A Helical Minibinder on a DUF1659 Domain Protein: A Case Study in Single and Paired Swaps

The target was a DUF1659 domain-containing protein from the bacterium Natronincola peptidivorans. The binder was a helical minibinder of 76 residues. Structures and outcomes alike were computed: each verdict on binding rests on how the interface of a predicted structure was rated, and nothing was measured in a laboratory.

Target sequence: MPVTKFNESKYASVRFITETDLNGNHKYSTRRVANMKPTATLTAMYNTAASVIGLSKFQAETVVGTEQYQIVES

Starting design of the binder: SEEEEIERALEAAREAKSAKRAYDIYRRHARKMSDSHREQVVEILFDKLENSDAPEDKDFRANFANLSKEELLELL

The site combined one face of a target helix (Asn47 to Leu55), a neighboring strand (Arg31 to Asn35) and a loop running from Ser56 to Gln59. Val33, Val52 and Leu55 offered greasy surface, Asn47, Thr48 and Ser51 offered polar groups, and Arg31, Arg32 and Lys57 made parts of the rim positively charged. In the starting model, binder Tyr23, Ala30 and Phe64 lay against the target helix, Leu75 covered the strand, and Arg31 and Arg38 reached the loop. Each step below tried one or two swaps on the best design so far.

Step 1. The swap was Asn63 to Thr, in helix 4 of the binder. The variant ranked far worse than the starting design, which was kept. Asn63 had rested against target Asn47 while its side chain hydrogen-bonded to Ser51. With Thr, the model no longer placed the binder reliably, so no new contacts could be read. Thr is shorter and lacks the amide group, which may have cost it this polar role.

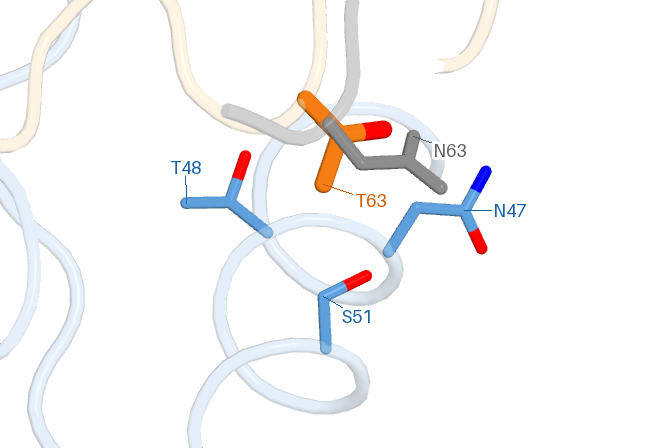
Binder Asn63 to Thr, with the old side chain gray, the new one orange and target residues Asn47, Thr48 and Ser51 blue. In every panel, a dashed line is a polar contact in that particular model; the description keeps to bonds found in a majority of the models.

Step 2. Two swaps were made together: Arg31 to Glu, in a loop, and Arg38 to Tyr, in helix 3. Computed binding went down sharply, and the starting design stayed in place. Arg31 had lain along target Lys57 and Gln59; Arg38 had also touched Lys57, with its side chain hydrogen-bonded to the backbone of Leu55. The new pose was too uncertain to interpret. A negative Glu near Lys57 looks reasonable on charge alone, so the old contacts do not explain the loss, nor can it be assigned to either swap.

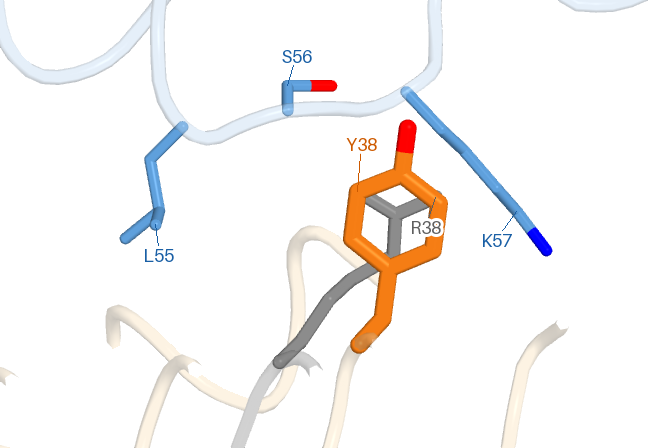
Binder Arg38 to Tyr, beside target residues Leu55, Ser56 and Lys57.

Step 3. Here Arg31 to Tyr was tried alone. The modelled interface deteriorated badly, and the variant was dropped. Arg31 had packed against target Lys57 and Gln59, and the prediction gave no dependable placement for its replacement. This time the loss belonged to position 31 itself. A stiff aromatic ring is probably a poor stand-in for a long, flexible side chain.

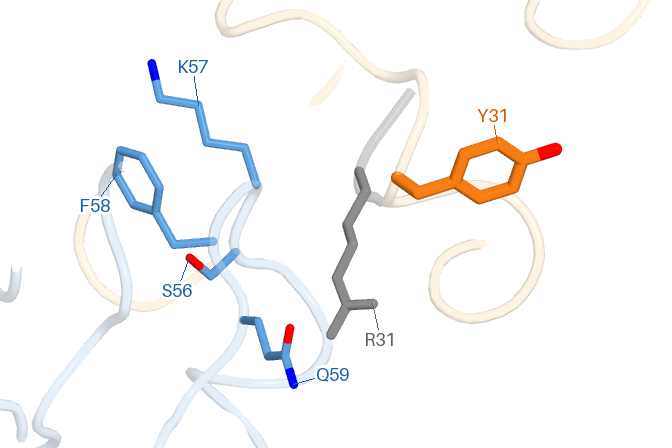
Binder Arg31 to Tyr, laid onto the earlier pose near target residues Ser56, Lys57, Phe58 and Gln59.

Step 4. The swaps were Phe64 to Pro, in helix 4, and Leu67 to Gln, in the loop after it. The pair was expected to be a much weaker binder, and the best design so far was unchanged. Phe64 had covered target Ser51, while Leu67 had only grazed Val33 and Val52. The variant's position on the target could not be trusted. Proline fits poorly inside a helix, which may have contributed, though the two swaps were not separated.

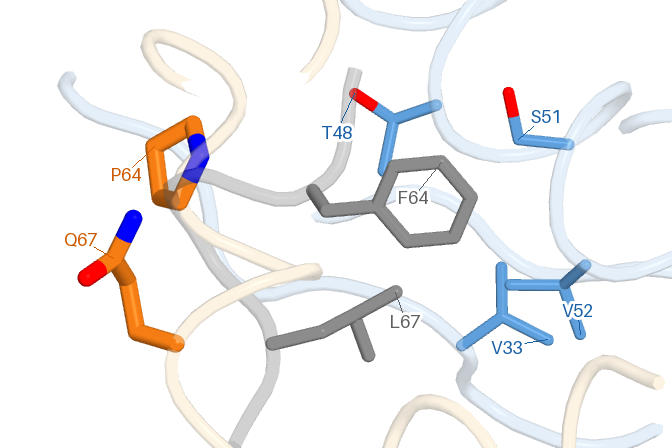
Binder Phe64 to Pro and Leu67 to Gln, laid onto the earlier pose near target residues Val33, Thr48, Ser51 and Val52.

Step 5. The swap was Ala30 to Arg, in helix 2. The variant ranked far worse and was not carried forward. Ala30 had sat directly against target Leu55, and after the swap the model lost its firm placement. A long, charged side chain was likely too large and too polar for a spot where a small one had met a greasy neighbor.

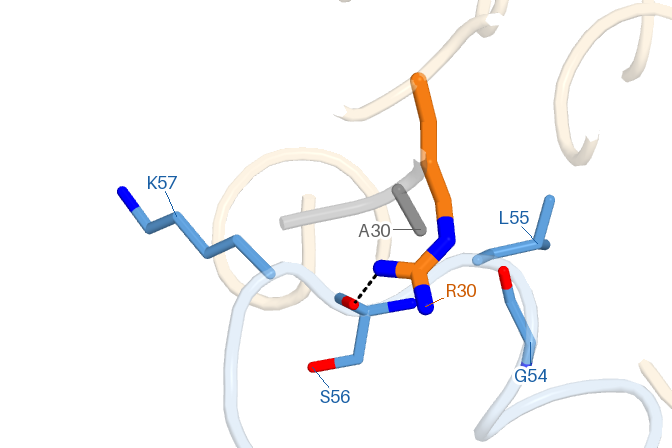
Binder Ala30 to Arg, near target residues Gly54, Leu55, Ser56 and Lys57.

Step 6. Asp57 to Ser, in helix 4, was combined with Leu67 to Phe. The modelled interaction became much weaker, so the starting design remained the reference. Asp57 had no lasting contact with the target, and Leu67 touched Val33 and Val52 only lightly. No reliable new pose emerged. Phe is bulkier than Leu and may have crowded the site, but the pairing leaves the cause open.

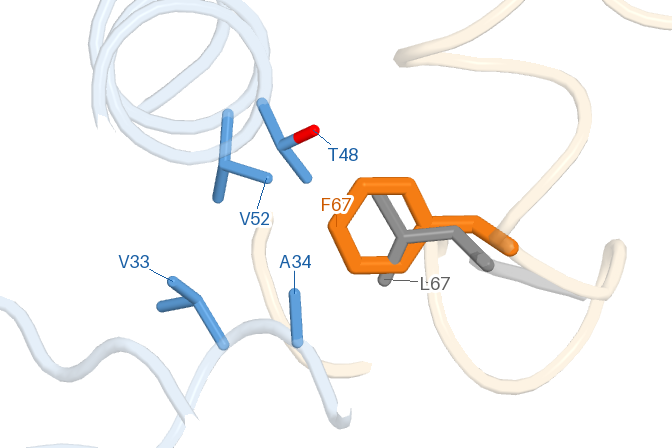
Binder Leu67 to Phe, laid onto the earlier pose near target residues Val33, Ala34, Thr48 and Val52.

Step 7. The swaps were Tyr23 to Lys, in helix 2, and Glu74 to Ala, in helix 5. Computed binding fell by a large margin, and neither swap was kept. The Tyr23 side chain had hydrogen-bonded to the backbone of target Ala50 and Ser51 while its bulk covered Ser51 and Leu55. Glu74 had bonded to target Arg31 through its own backbone. The new arrangement was not predicted with confidence. Lys has no aromatic ring to lay on Leu55, a plausible part of the loss, though Glu74 changed too.

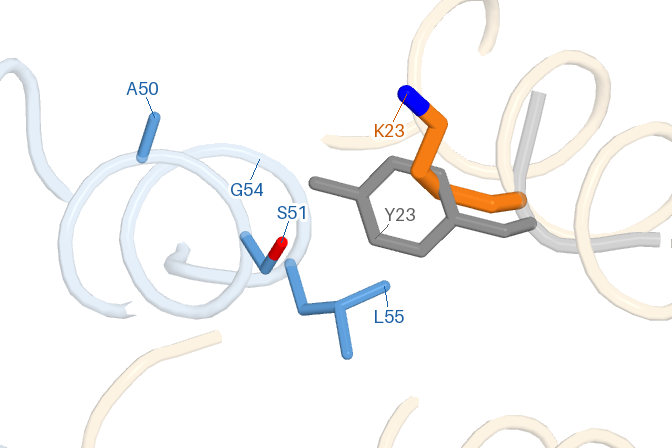
Binder Tyr23 to Lys, laid onto the earlier pose near target residues Ala50, Ser51, Gly54 and Leu55.

Step 8. Arg38 to Tyr returned, now with Leu75 to His, in helix 5. The pair ranked about level with the best design so far, which was retained. Tyr38 now lay on target Leu55 rather than Lys57. His75 kept Val33 but gave up Arg31 and Val52. Elsewhere, Tyr23 gained Gly54, Tyr26 gained Leu55 and Leu67 gained Ala34, while Ala30 lost Leu55, binder Arg31 lost Gln59 and Asn63 lost its bond to Ser51. Gains and losses seem to have roughly cancelled.

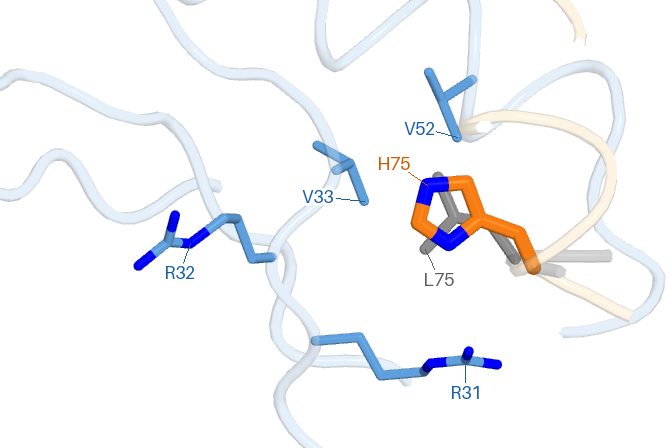
Binder Leu75 to His, near target residues Arg31, Arg32, Val33 and Val52.

Step 9. The swap was Leu45 to Tyr, in helix 3. The modelled interface worsened greatly, and the starting design stood. Leu45 had made only slight contact with target Leu55, and the variant's pose was left unsettled. Tyr is larger than Leu and carries a polar hydroxyl, so it may have fitted badly at this edge.

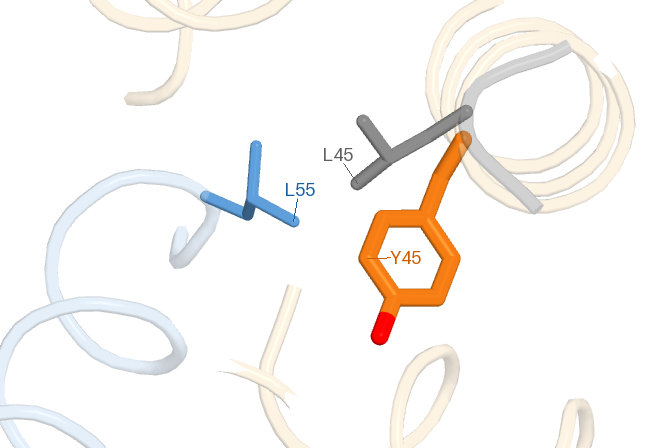
Binder Leu45 to Tyr, laid onto the earlier pose near target residue Leu55.

Step 10. Tyr23 to Asn was paired with Arg31 to Ser. The variant was expected to bind far more weakly, and it was set aside. Tyr23 had held the backbone of target Ala50 and Ser51 and covered Leu55; Arg31 had lain on Lys57 and Gln59. No trustworthy contacts replaced them. Both new side chains are much smaller, which probably left surface uncovered, but the shares of the two swaps are unknown.

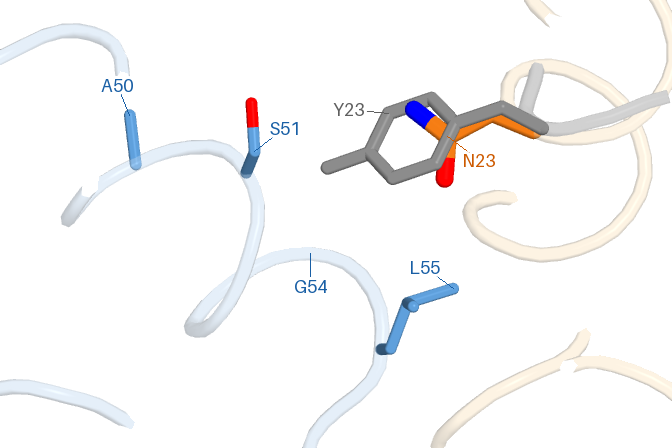
Binder Tyr23 to Asn, laid onto the earlier pose near target residues Ala50, Ser51, Gly54 and Leu55.

Step 11. The swaps were Arg31 to Val and Leu75 to Met. The pair ranked far worse, leaving the best design so far as it was. Arg31 had covered target Lys57 and Gln59, and Leu75 had packed against Arg31, Val33 and Val52. The prediction offered no firm pose. Since Met is greasy like Leu, the shorter, uncharged Val may have been the costlier change, though this remains a guess.

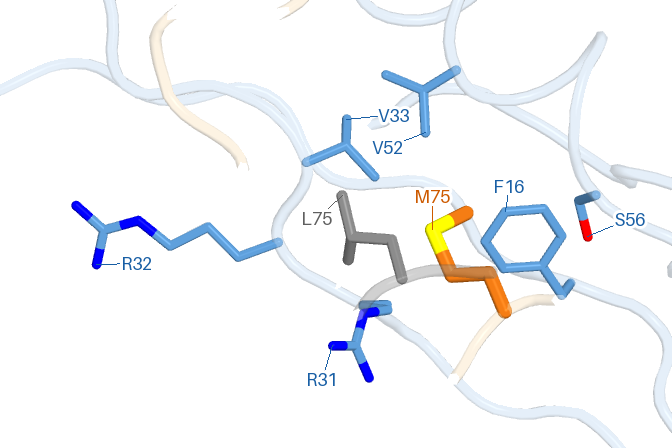
Binder Leu75 to Met, near target residues Phe16, Arg31, Arg32, Val33, Val52 and Ser56.

Step 12. The swap was Glu71 to Arg, in helix 5. The modelled interface improved, and Arg71 was carried forward. Glu71 had made no steady contact. The Arg71 side chain hydrogen-bonded to the backbone of target Arg32, although it also sat close to the like-charged Arg31. Leu67 gained packing on Val52, while Glu74 lost its backbone bond to target Arg31. The new hydrogen bond probably outweighed the charge repulsion.

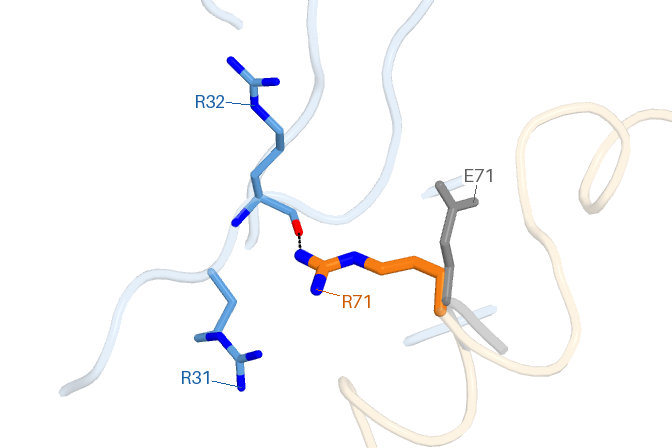
Binder Glu71 to Arg, near target residues Arg31 and Arg32.

Step 13. On the design with Arg71, Val41 to Trp was tried in helix 3. Computed binding dropped steeply, and Val41 was restored. It had only brushed target Leu55, and with Trp the binder no longer settled into a clear position. Trp is far bulkier than Val, so crowding is a likely reason.

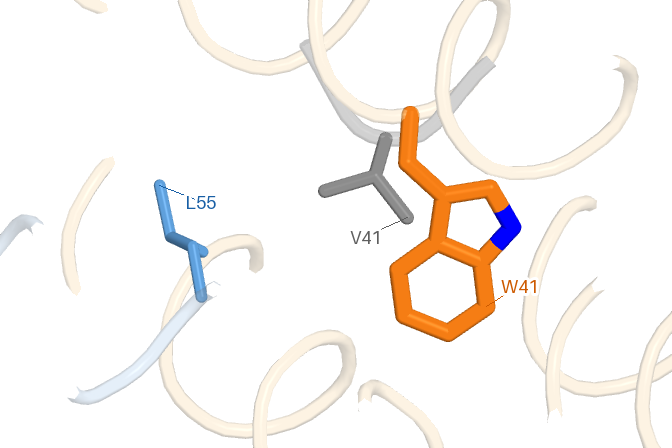
Binder Val41 to Trp, near target residue Leu55.

Step 14. The swaps were Arg38 to Val and Leu72 to Met, the latter in helix 5. The pair ranked better, and both were carried forward. Val38 made no steady contact, giving up Arg38's bond to the Leu55 backbone and its packing on Lys57. Met72 only skimmed Val52 and Leu55. In exchange, Asn66 reached Met36, Leu67 reached Thr48 and Glu74 regained its backbone bond to target Arg31; binder Arg31 lost Gln59, and Asn63 lost Ser51. Removing a positive charge near Lys57 may have helped, but the swaps were not tested apart.

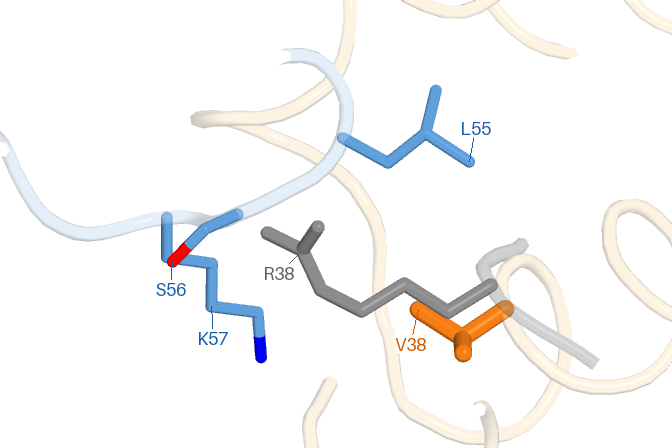
Binder Arg38 to Val, near target residues Leu55, Ser56 and Lys57.

Step 15. The swap was Tyr26 to Met, in helix 2. The modelled interaction grew stronger, and Met26 joined the best design so far. Both side chains touched target Leu55 only lightly. Around them, Val41 came to rest on Leu55 while Arg27 let go of Gly54. Flexible, greasy Met may have suited this neighborhood better than Tyr, though the direct contacts barely changed.

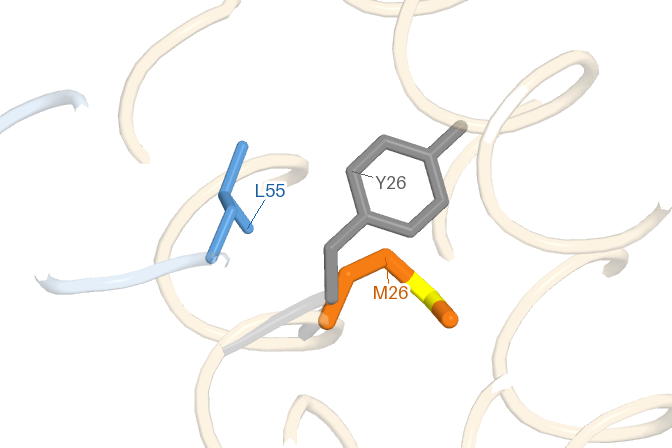
Binder Tyr26 to Met, near target residue Leu55.

Step 16. Asn63 to Thr was tried again, now alongside Arg71, Val38, Met72 and Met26. It ranked far worse, and Asn63 was kept. This time the pose was readable: Thr63 still lay on target Asn47, with a backbone bond to Thr48 and a side-chain bond to Ser51. Asn66 lost Met36, and Leu67 lost Thr48. Those losses may have mattered, but the local contacts alone do not account for so large a drop.

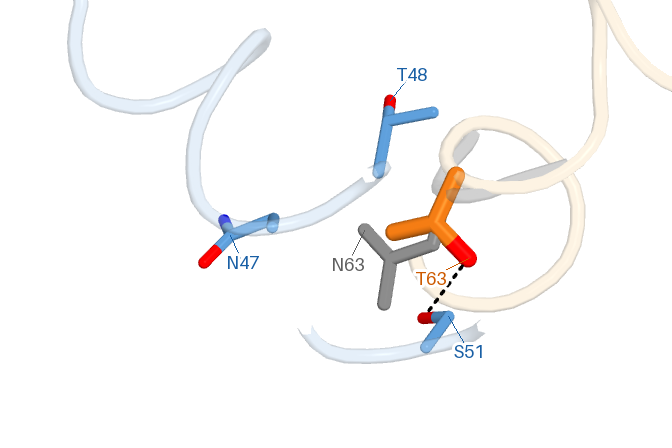
Binder Asn63 to Thr, near target residues Asn47, Thr48 and Ser51.

The overall best was therefore the design from step 15, which carried Met26, Val38, Arg71 and Met72 and ranked far better than the starting design.

Best design of the binder: SEEEEIERALEAAREAKSAKRAYDIMRRHARKMSDSHVEQVVEILFDKLENSDAPEDKDFRANFANLSKERMLELL

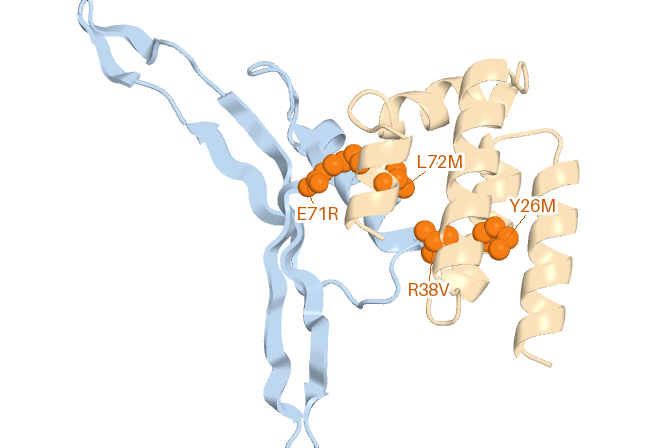
The whole complex, with the target pale blue, the binder pale orange and the side chains that differ from the start shown as orange spheres.

What this target wanted from a binder, as far as the predictions go, was a close greasy fit on its helix with selective polar contacts around it. They favor keeping Ala30 small and Val41 and Leu45 modest in size and greasy, since a larger side chain at each, tested alone, was costly. Position 26, near the same Leu55, favored Met over Tyr.

Asn63 deserves particular care, because Thr failed there in two backgrounds. Arg31 is also best kept: Tyr failed alone, and Glu, Ser and Val failed in pairs. Tyr23 and Phe64 look important from their contacts, but their replacements were tested only alongside other swaps. The same doubt covers Leu67, where Gln and Phe both appeared in losing pairs.

At the charged rim, Arg71 was favored for its side-chain bond to the Arg32 backbone, despite the nearby target Arg31. Arg38 proved dispensable in some combinations; Val there, together with Met72, was favored. Leu75 covered the strand well, although His was tolerated beside Tyr38. In the best model, Asp35 also formed a salt bridge with Lys57, which suggests that an acidic group can suit that spot. The predictions advise against bulk near Leu55, and against judging a swap by its contacts alone.